# An antibody Fv against a helix-hairpin-helix domain

A glycine-rich loop gives a binder few side chains to grip, so recognition has to draw on exposed backbone and on whatever lies alongside. Here such a loop was flanked by helices mixing small hydrophobic patches with charges of both signs. The target was a helix-hairpin-helix DNA-binding motif class 1 domain-containing protein from Alteromonas lipolytica.

Target sequence: MTLAMLGGFSQASADSLTMTDEVKQVASTEALLNINTASLEQLMALPGIGKSKAAAIIQYREAQGPFTSIDDLINVKGIGHKMLAKLTGAIEAR

Starting Fv: VH: EVQLQESGPSLVKPSQTLSLTCSVTGDSISSNDLSWIRKFPGNKLEYMGYILQGGSKFYHPSLKSRISITRDTSKNQHYLQLSSVTTEDTATYYCANVGLDYWGEGTLVTVSA VL: DIVLTQSPATLSVTPGDSVSLSCRASQSVDDQLHWYQQKSHESPRLLIKYASELESGIPSRFSGSGSGTDFTLSINSVETEDFGMYFCQQRDSWPFTFGGGTKLEIK

A model of the two together, with the target as the first chain:
Amino acid sequence: MTLAMLGGFSQASADSLTMTDEVKQVASTEALLNINTASLEQLMALPGIGKSKAAAIIQYREAQGPFTSIDDLINVKGIGHKMLAKLTGAIEAR
Amino acid sequence: EVQLQESGPSLVKPSQTLSLTCSVTGDSISSNDLSWIRKFPGNKLEYMGYILQGGSKFYHPSLKSRISITRDTSKNQHYLQLSSVTTEDTATYYCANVGLDYWGEGTLVTVSA
Amino acid sequence: DIVLTQSPATLSVTPGDSVSLSCRASQSVDDQLHWYQQKSHESPRLLIKYASELESGIPSRFSGSGSGTDFTLSINSVETEDFGMYFCQQRDSWPFTFGGGTKLEIK
């Protein structure tokens, strides 16, 4: 369930360890991977994305133009709703 | 050929911050994308986190409040900081590229009073 | 977290034997399963990626198979240099996790 994942993504993720608000604030402003500019190697670093799906993402954005939201990834061959759920919180479309 | 080398103290006291450096030399493949992995006594491996070019970072959820992975691209160096260490953080620490086909030699860090 | 269970924990063999090492995932990881070797006093070495793709420079006596939850690393005719630890790793879901390892040792 998403509760365990919220522990990993939550701004209140100090549930197990103490962190200053300033350090936690810096961590919360870390960039997400932009799927419109990410290299093949960077896409391959995403959970569940191997070289075939990474190439498909690049091929799609080159052919169809930039993604307007991360939800548009379901239009890429091999990427369904289950895969997209794994990437939520790690990627953006800017 | 890419070479990765960890450096830093081999002994850290509890409650201190463990600070390690990974120096990247050799071929010019992305020195900006790097992982930190540790191996505990008893052969248990943990993927601590990684950083990608552009600043995207992934931290193991159990470490998220204590870990910082950063880099200095002008020096071809990456840094691991792990705060508030306990004896349970005693491990061999490796840096590796994100694909894990290049690994550093590893450095044993012992956390002991 | 996805748990990877490797079996057996230790496998004692004579050089020349053929062996299979098992890795089972607590949920499907599709083909996002990789194998590493670690000899005493060395860093891990990537052997197999994406369940079955042999890494460049790895001897062809190594092979991988499986998908989903059940994966096998096979070594055809074990050589003396093959003794050491073998780990599987999944990259399907963050955090990426490793199995507990199989020690391949001389009988």

None of these binders was made or assayed; their structures and binding outcomes are all predictions. The prefixes H: and L: mark the binder's heavy and light chains, each numbered sequentially, and residues without a prefix belong to the target.

## The hairpin loop and its flanks

The first variant, L:Q32R, replaced a CDR-L1 glutamine that rested against Gly48 in the loop. The calculation strongly disfavored it, and gave no reliable pose. Arginine may have been too long or too charged for a spot so near the backbone.

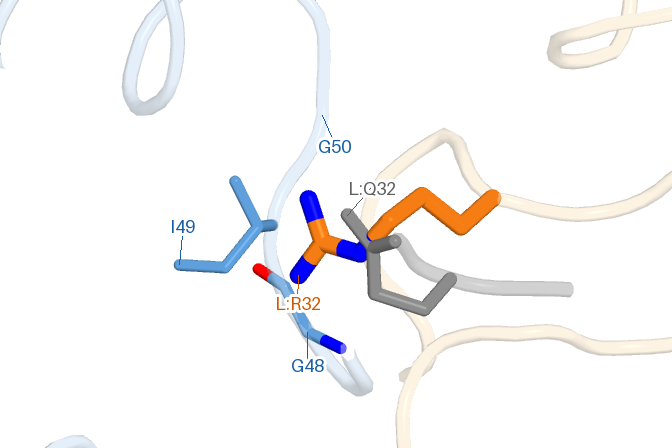
L:Q32R beside Gly48, Ile49 and Gly50, with the old side chain gray, the new one orange and the target's residues blue. These views use one predicted model apiece and draw its polar contacts as dashes; the text counts only contacts that most of the models share.

Next, H:L52N was paired with L:D92N. In CDR-H2, H:Leu52 lay against Leu33 and Ala45; in CDR-L3, L:Asp92 made a backbone-to-backbone hydrogen bond with Gly48 and a salt bridge with Lys86. This pair was heavily disfavored, and the complex could not be modelled with confidence. Losing either the hydrophobic contact or the charge pair could have been responsible.

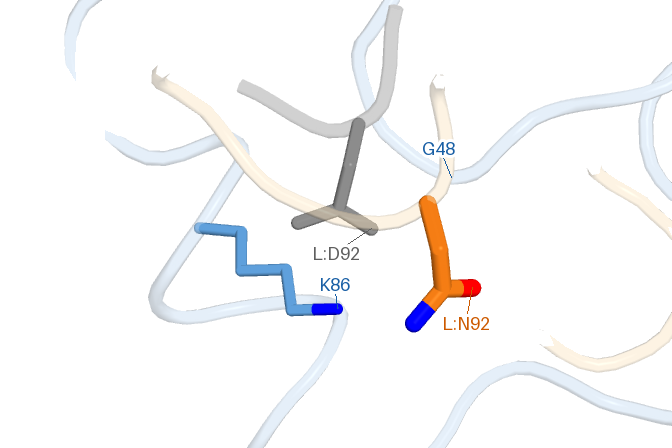
L:D92N with Gly48 and Lys86.

H:G99L added a side chain in CDR-H3, where glycine had made no lasting contact. The calculation favored the variant, which became the current lead. The pose shifted, the leucine settled against Met44, and L:Tyr50 gained a hydrogen bond to the Lys51 backbone. Covering a previously unused hydrophobic surface probably helped.

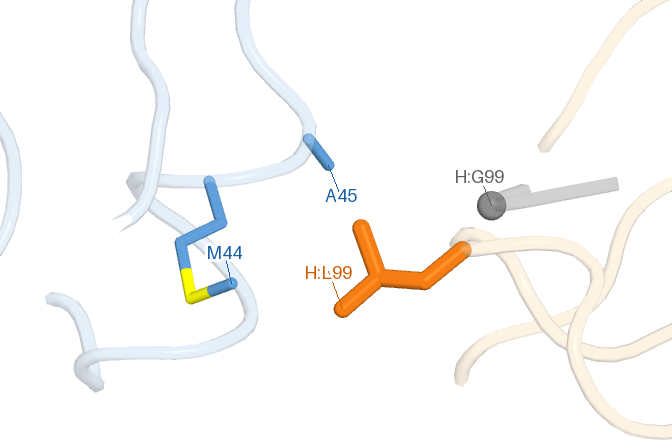
H:G99L with Met44 and Ala45.

L:Y50L changed that CDR-L2 tyrosine, which also lay across Gly50 and Lys51. It was disfavored. Leucine only grazed both residues, and new CDR-H2 contacts with Glu30 and Ala31 did not compensate. A flat ring with a hydroxyl seemed better suited to exposed backbone than a branched hydrocarbon.

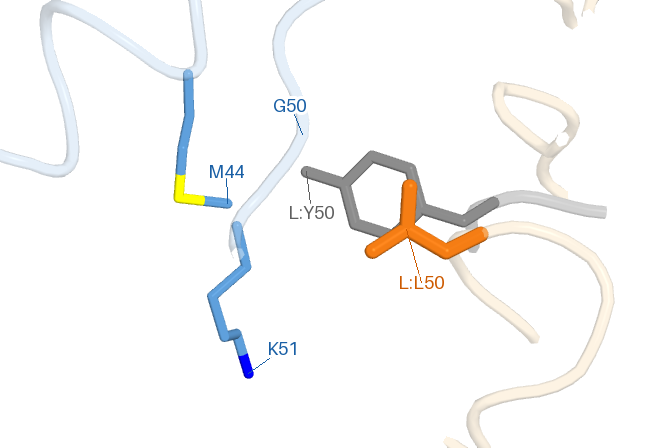
L:Y50L with Met44, Gly50 and Lys51.

In CDR-L3, L:W94R replaced a tryptophan that just brushed Pro47. This variant was favored and took over as the current lead. Arginine pressed against Pro47 in a shifted pose, perhaps because its flexible chain could fit where the rigid ring could not. H:Asp33 gained a hydrogen bond to Gln42, H:Leu52 moved from Leu33 and Ala45 onto Gln42, and H:Tyr50 lost its bond to the Ala45 backbone, so the effect reached well beyond one residue.

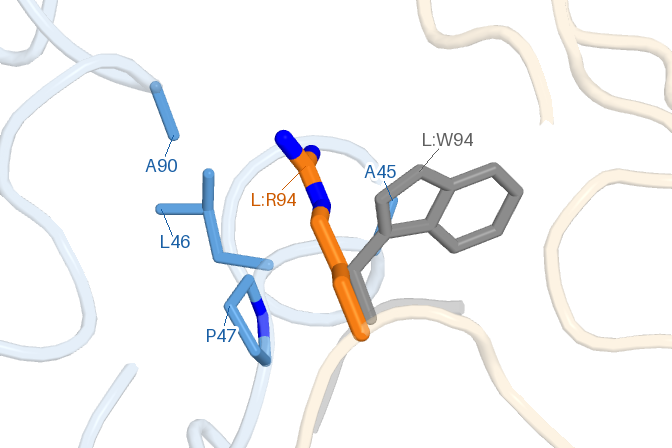
L:W94R with Ala45, Leu46, Pro47 and Ala90, the old binder laid onto the new pose.

## The heavy-chain side of the interface

H:S56A and H:F58Y came together in CDR-H2. The serine had touched Leu33 and hydrogen-bonded to the Ala31 backbone, while the phenylalanine scarcely reached Glu30. The calculation favored the pair, and both changes entered the current lead. Alanine kept the Leu33 contact without the hydrogen bond, and tyrosine made no steady contact, leaving the gain unexplained.

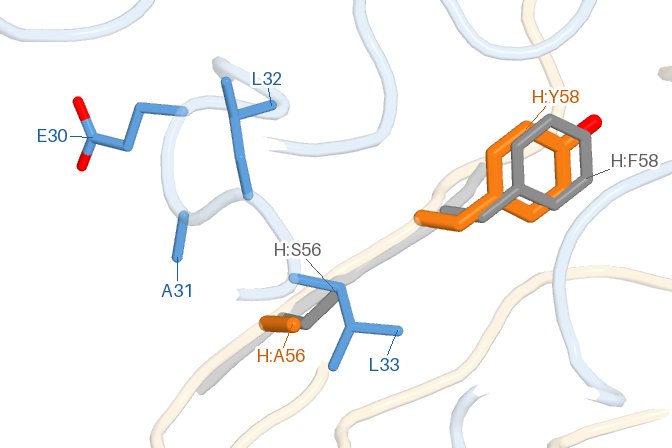
H:S56A and H:F58Y with Glu30, Ala31, Leu32 and Leu33.

H:L99I exchanged the leucine, by now against both Glu41 and Met44, for its isomer. The calculation was indifferent, so leucine stayed. Isoleucine covered the same residues, suggesting that hydrophobic bulk mattered more than branching.

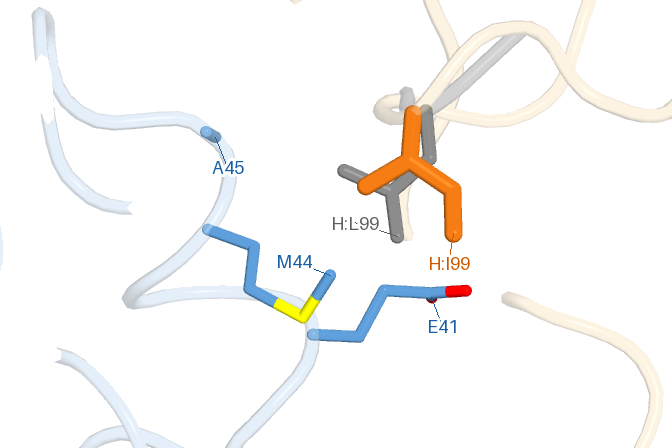
H:L99I with Glu41, Met44 and Ala45.

Two CDR-H1 changes followed, H:S30Y and H:D33L. The serine barely met Glu41; the aspartate lay against Gln42 and hydrogen-bonded to it, but sat near the like charge of Glu41. The variant was disfavored by the calculation. Tyrosine still hardly touched Glu41, while leucine contacted Glu41 and Gln42 without a hydrogen bond. Losing that bond may have outweighed relief of the repulsion, although the tyrosine could also have been at fault.

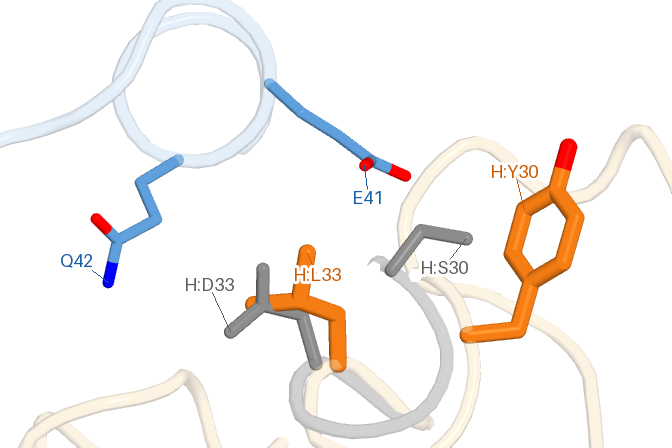
H:D33L and H:S30Y with Glu41 and Gln42.

H:K57E reversed the charge of a residue whose backbone bonded to that of Ala31. It was neither favored nor disfavored, and was not kept. Glutamate preserved the bond and lay against Glu30 and Ala31, while H:Lys64 formed a salt bridge with Glu30. A contact made through backbone plausibly tolerated either charge.

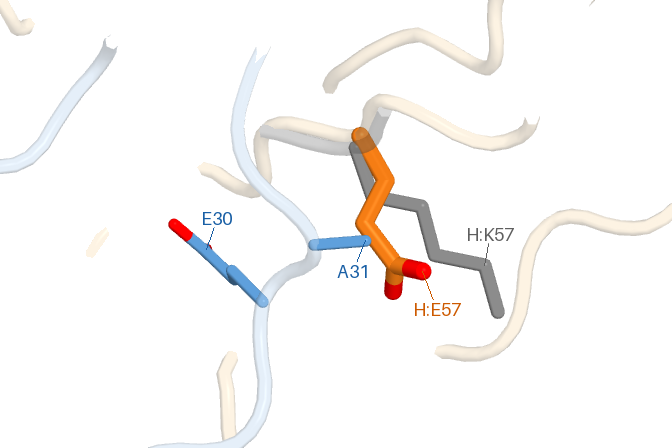
H:K57E with Glu30 and Ala31.

## From Pro47 across to Glu41

L:R94W put tryptophan back in place of the arginine on Pro47. The calculation disfavored this by a wide margin. The ring made only glancing contact, the pose moved, and although H:Tyr50 regained its bond to Ala45, the backbone hydrogen bonds from H:Gln53 to Gln42 and from H:Lys57 to Ala31 disappeared. Position L:94 apparently influenced how the whole Fv was seated.

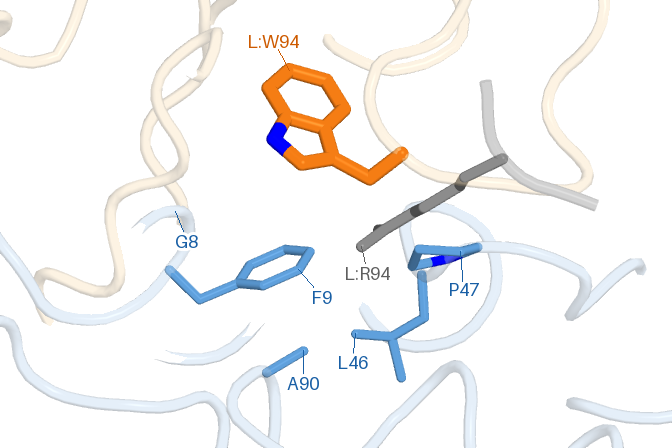
L:R94W with Leu46, Pro47 and Ala90.

On the heavy chain, H:Y50L replaced a tyrosine resting on Ala45. The result was roughly a tie, and the current lead stood. Leucine barely reached Ala45 and H:Gln53 lost its bond to Gln42, but added CDR-H2 contacts with Leu32 and Leu33 may have made up the difference.

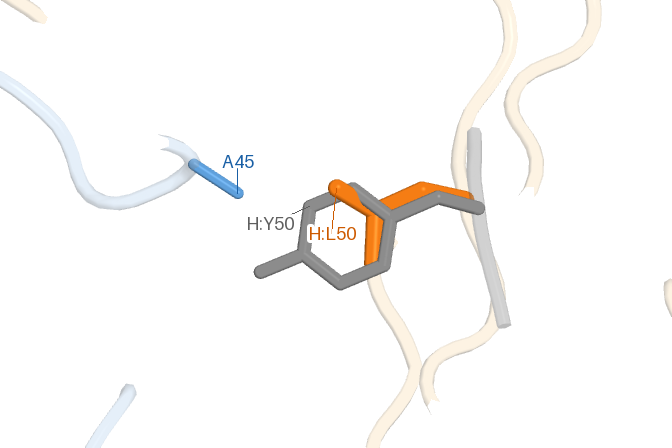
H:Y50L with Ala45.

H:D33N, which neutralized the aspartate bonded to Gln42, was combined with H:N97L, at a CDR-H3 asparagine that skimmed Glu41. The calculation showed no real preference, and neither change was retained. In a shifted pose, H:Asn33 hydrogen-bonded to both Glu41 and Gln42, H:Ser30 bonded to Glu41, and H:Leu97 found no steady partner. The extra bonds brought no net gain, though the two changes could have offset each other.

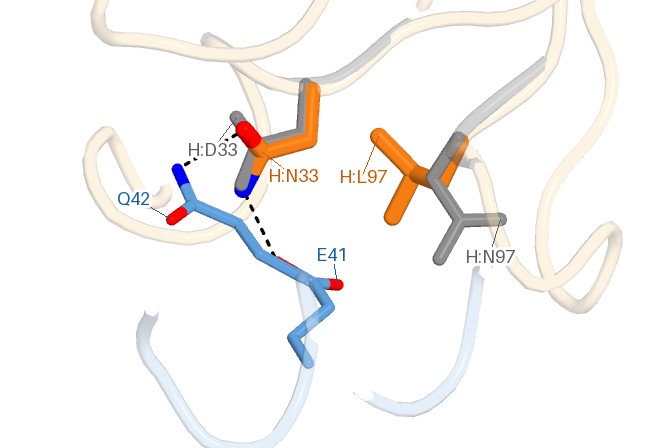
H:D33N and H:N97L with Glu41 and Gln42, the old binder laid onto the new pose.

L:R91K altered a CDR-L3 residue that met Gly48 backbone to backbone. This came out about level with the current lead, which kept its arginine. Lysine maintained the same hydrogen bond, as expected for an interaction that did not use the side chain.

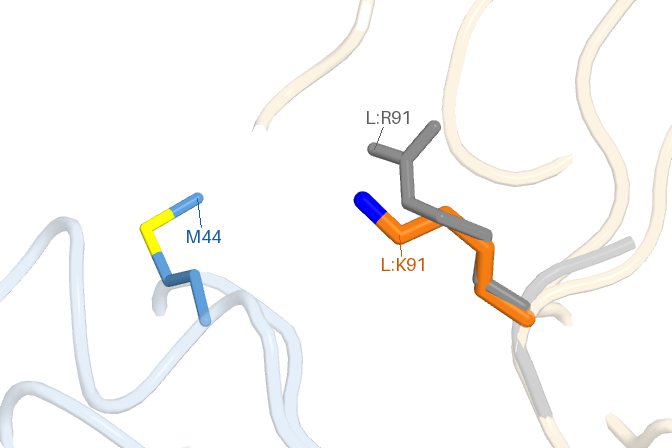
L:R91K with Met44.

## The Leu33 edge, Pro47 and the first contact helix

H:A56S restored serine where alanine touched Leu33. It made little difference to the calculation, and alanine remained. Serine kept that contact and bonded to the backbones of Ala31 and Leu33, perhaps only repaying the cost of shedding water. This pointed to H:F58Y as the likelier source of the earlier paired gain, despite its lack of steady contact.

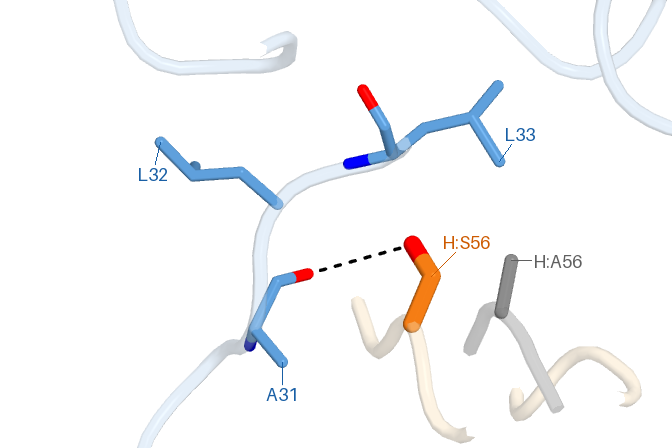
H:A56S with Ala31, Leu32 and Leu33.

With L:R94K, the arginine against Pro47 gave way to another long, positive side chain. The calculation disfavored it. Lysine still lay on Pro47, so the contacts did not explain the drop. Charge and flexibility alone seemed insufficient, and arginine's flat guanidinium group may have mattered.

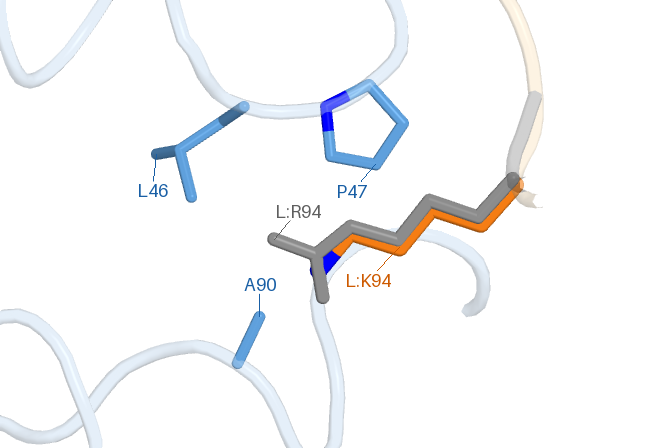
L:R94K with Leu46, Pro47 and Ala90.

H:A56M lengthened the side chain facing Leu33, and was disfavored. Methionine reached Ala31 as well, but the pose shifted and H:Lys57 lost its backbone bond to Ala31. Since alanine and serine both fitted, this position probably had room only for something small.

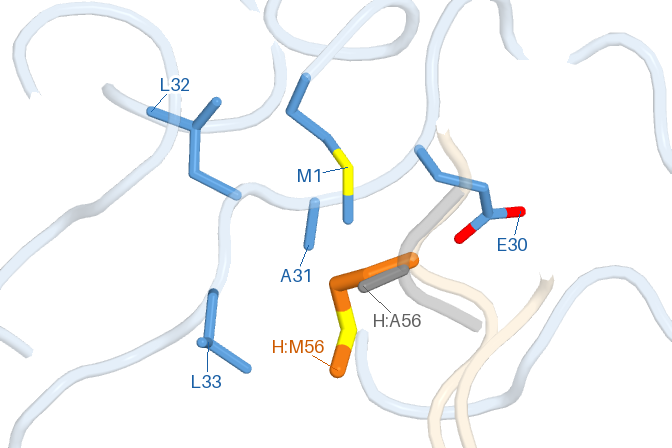
H:A56M with Ala31, Leu32 and Leu33, the old binder laid onto the new pose.

H:S30T added a methyl group to the serine at the fringe of Glu41. The calculation rated the two about equally, and serine stayed. Threonine was just as peripheral, which likely left it little to affect.

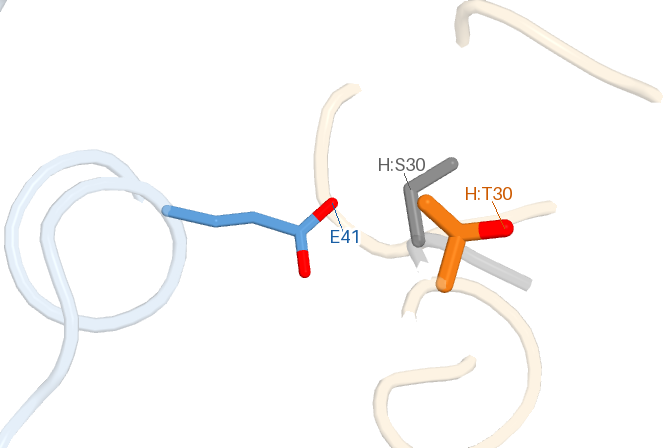
H:S30T with Glu41.

H:L52A and L:F96I trimmed a leucine lying on Gln42 and a CDR-L3 phenylalanine lying on Pro47. Together they were disfavored by the calculation. Alanine still touched Gln42, but isoleucine had no steady contact. The pose shifted, taking H:Tyr50 off Ala45 and bringing H:Asp101 near the like charge of Glu41. Losing the ring against proline was a plausible cause, but the two changes were not separated.

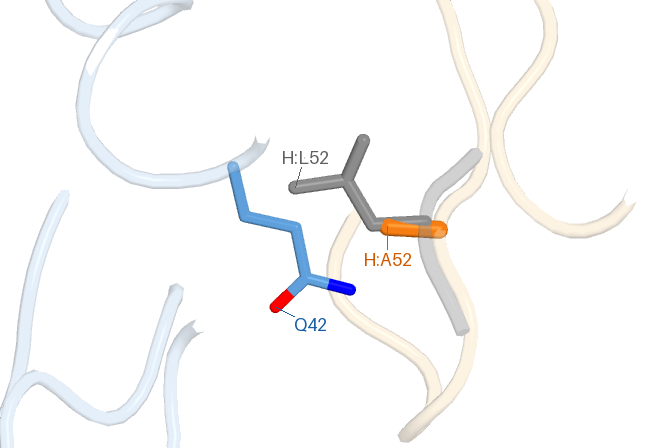
H:L52A with Gln42, the old binder laid onto the new pose.

## What this target wants from a binder

The best design carried H:S56A, H:F58Y, H:G99L and L:W94R. The calculation favored it greatly over the starting Fv and modelled its interface with confidence.

Final Fv: VH: EVQLQESGPSLVKPSQTLSLTCSVTGDSISSNDLSWIRKFPGNKLEYMGYILQGGAKYYHPSLKSRISITRDTSKNQHYLQLSSVTTEDTATYYCANVLLDYWGEGTLVTVSA VL: DIVLTQSPATLSVTPGDSVSLSCRASQSVDDQLHWYQQKSHESPRLLIKYASELESGIPSRFSGSGSGTDFTLSINSVETEDFGMYFCQQRDSRPFTFGGGTKLEIK

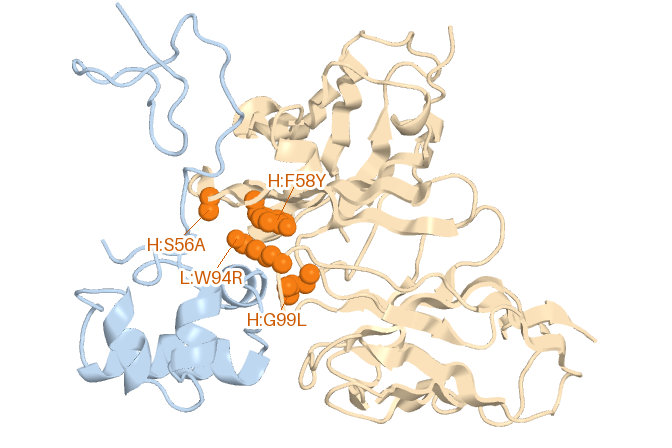
The whole final complex, with the target pale blue, the binder pale orange and the side chains that differ from the start as orange spheres.

At the loop, the predictions favored arginine at L:94 against Pro47, tyrosine at L:50 over Gly50, and glutamine rather than arginine at L:32 beside Gly48. The backbones of L:91 and L:92 held Gly48, and L:91 accepted either arginine or lysine. Along the helix, they favored leucine or isoleucine at H:99 against Met44. At the Leu33 edge, they favored a small residue at H:56, with tyrosine probably preferable at H:58.

Evidence from paired changes was weaker, but supported keeping a hydrogen-bonding side chain at H:33 for Gln42, leucine at H:52, aspartate at L:92 for Lys86 and phenylalanine at L:96 for Pro47. The predictions argued against tryptophan or lysine at L:94, leucine at L:50 and methionine at H:56, and extra hydrogen bonds did not by themselves earn a better result.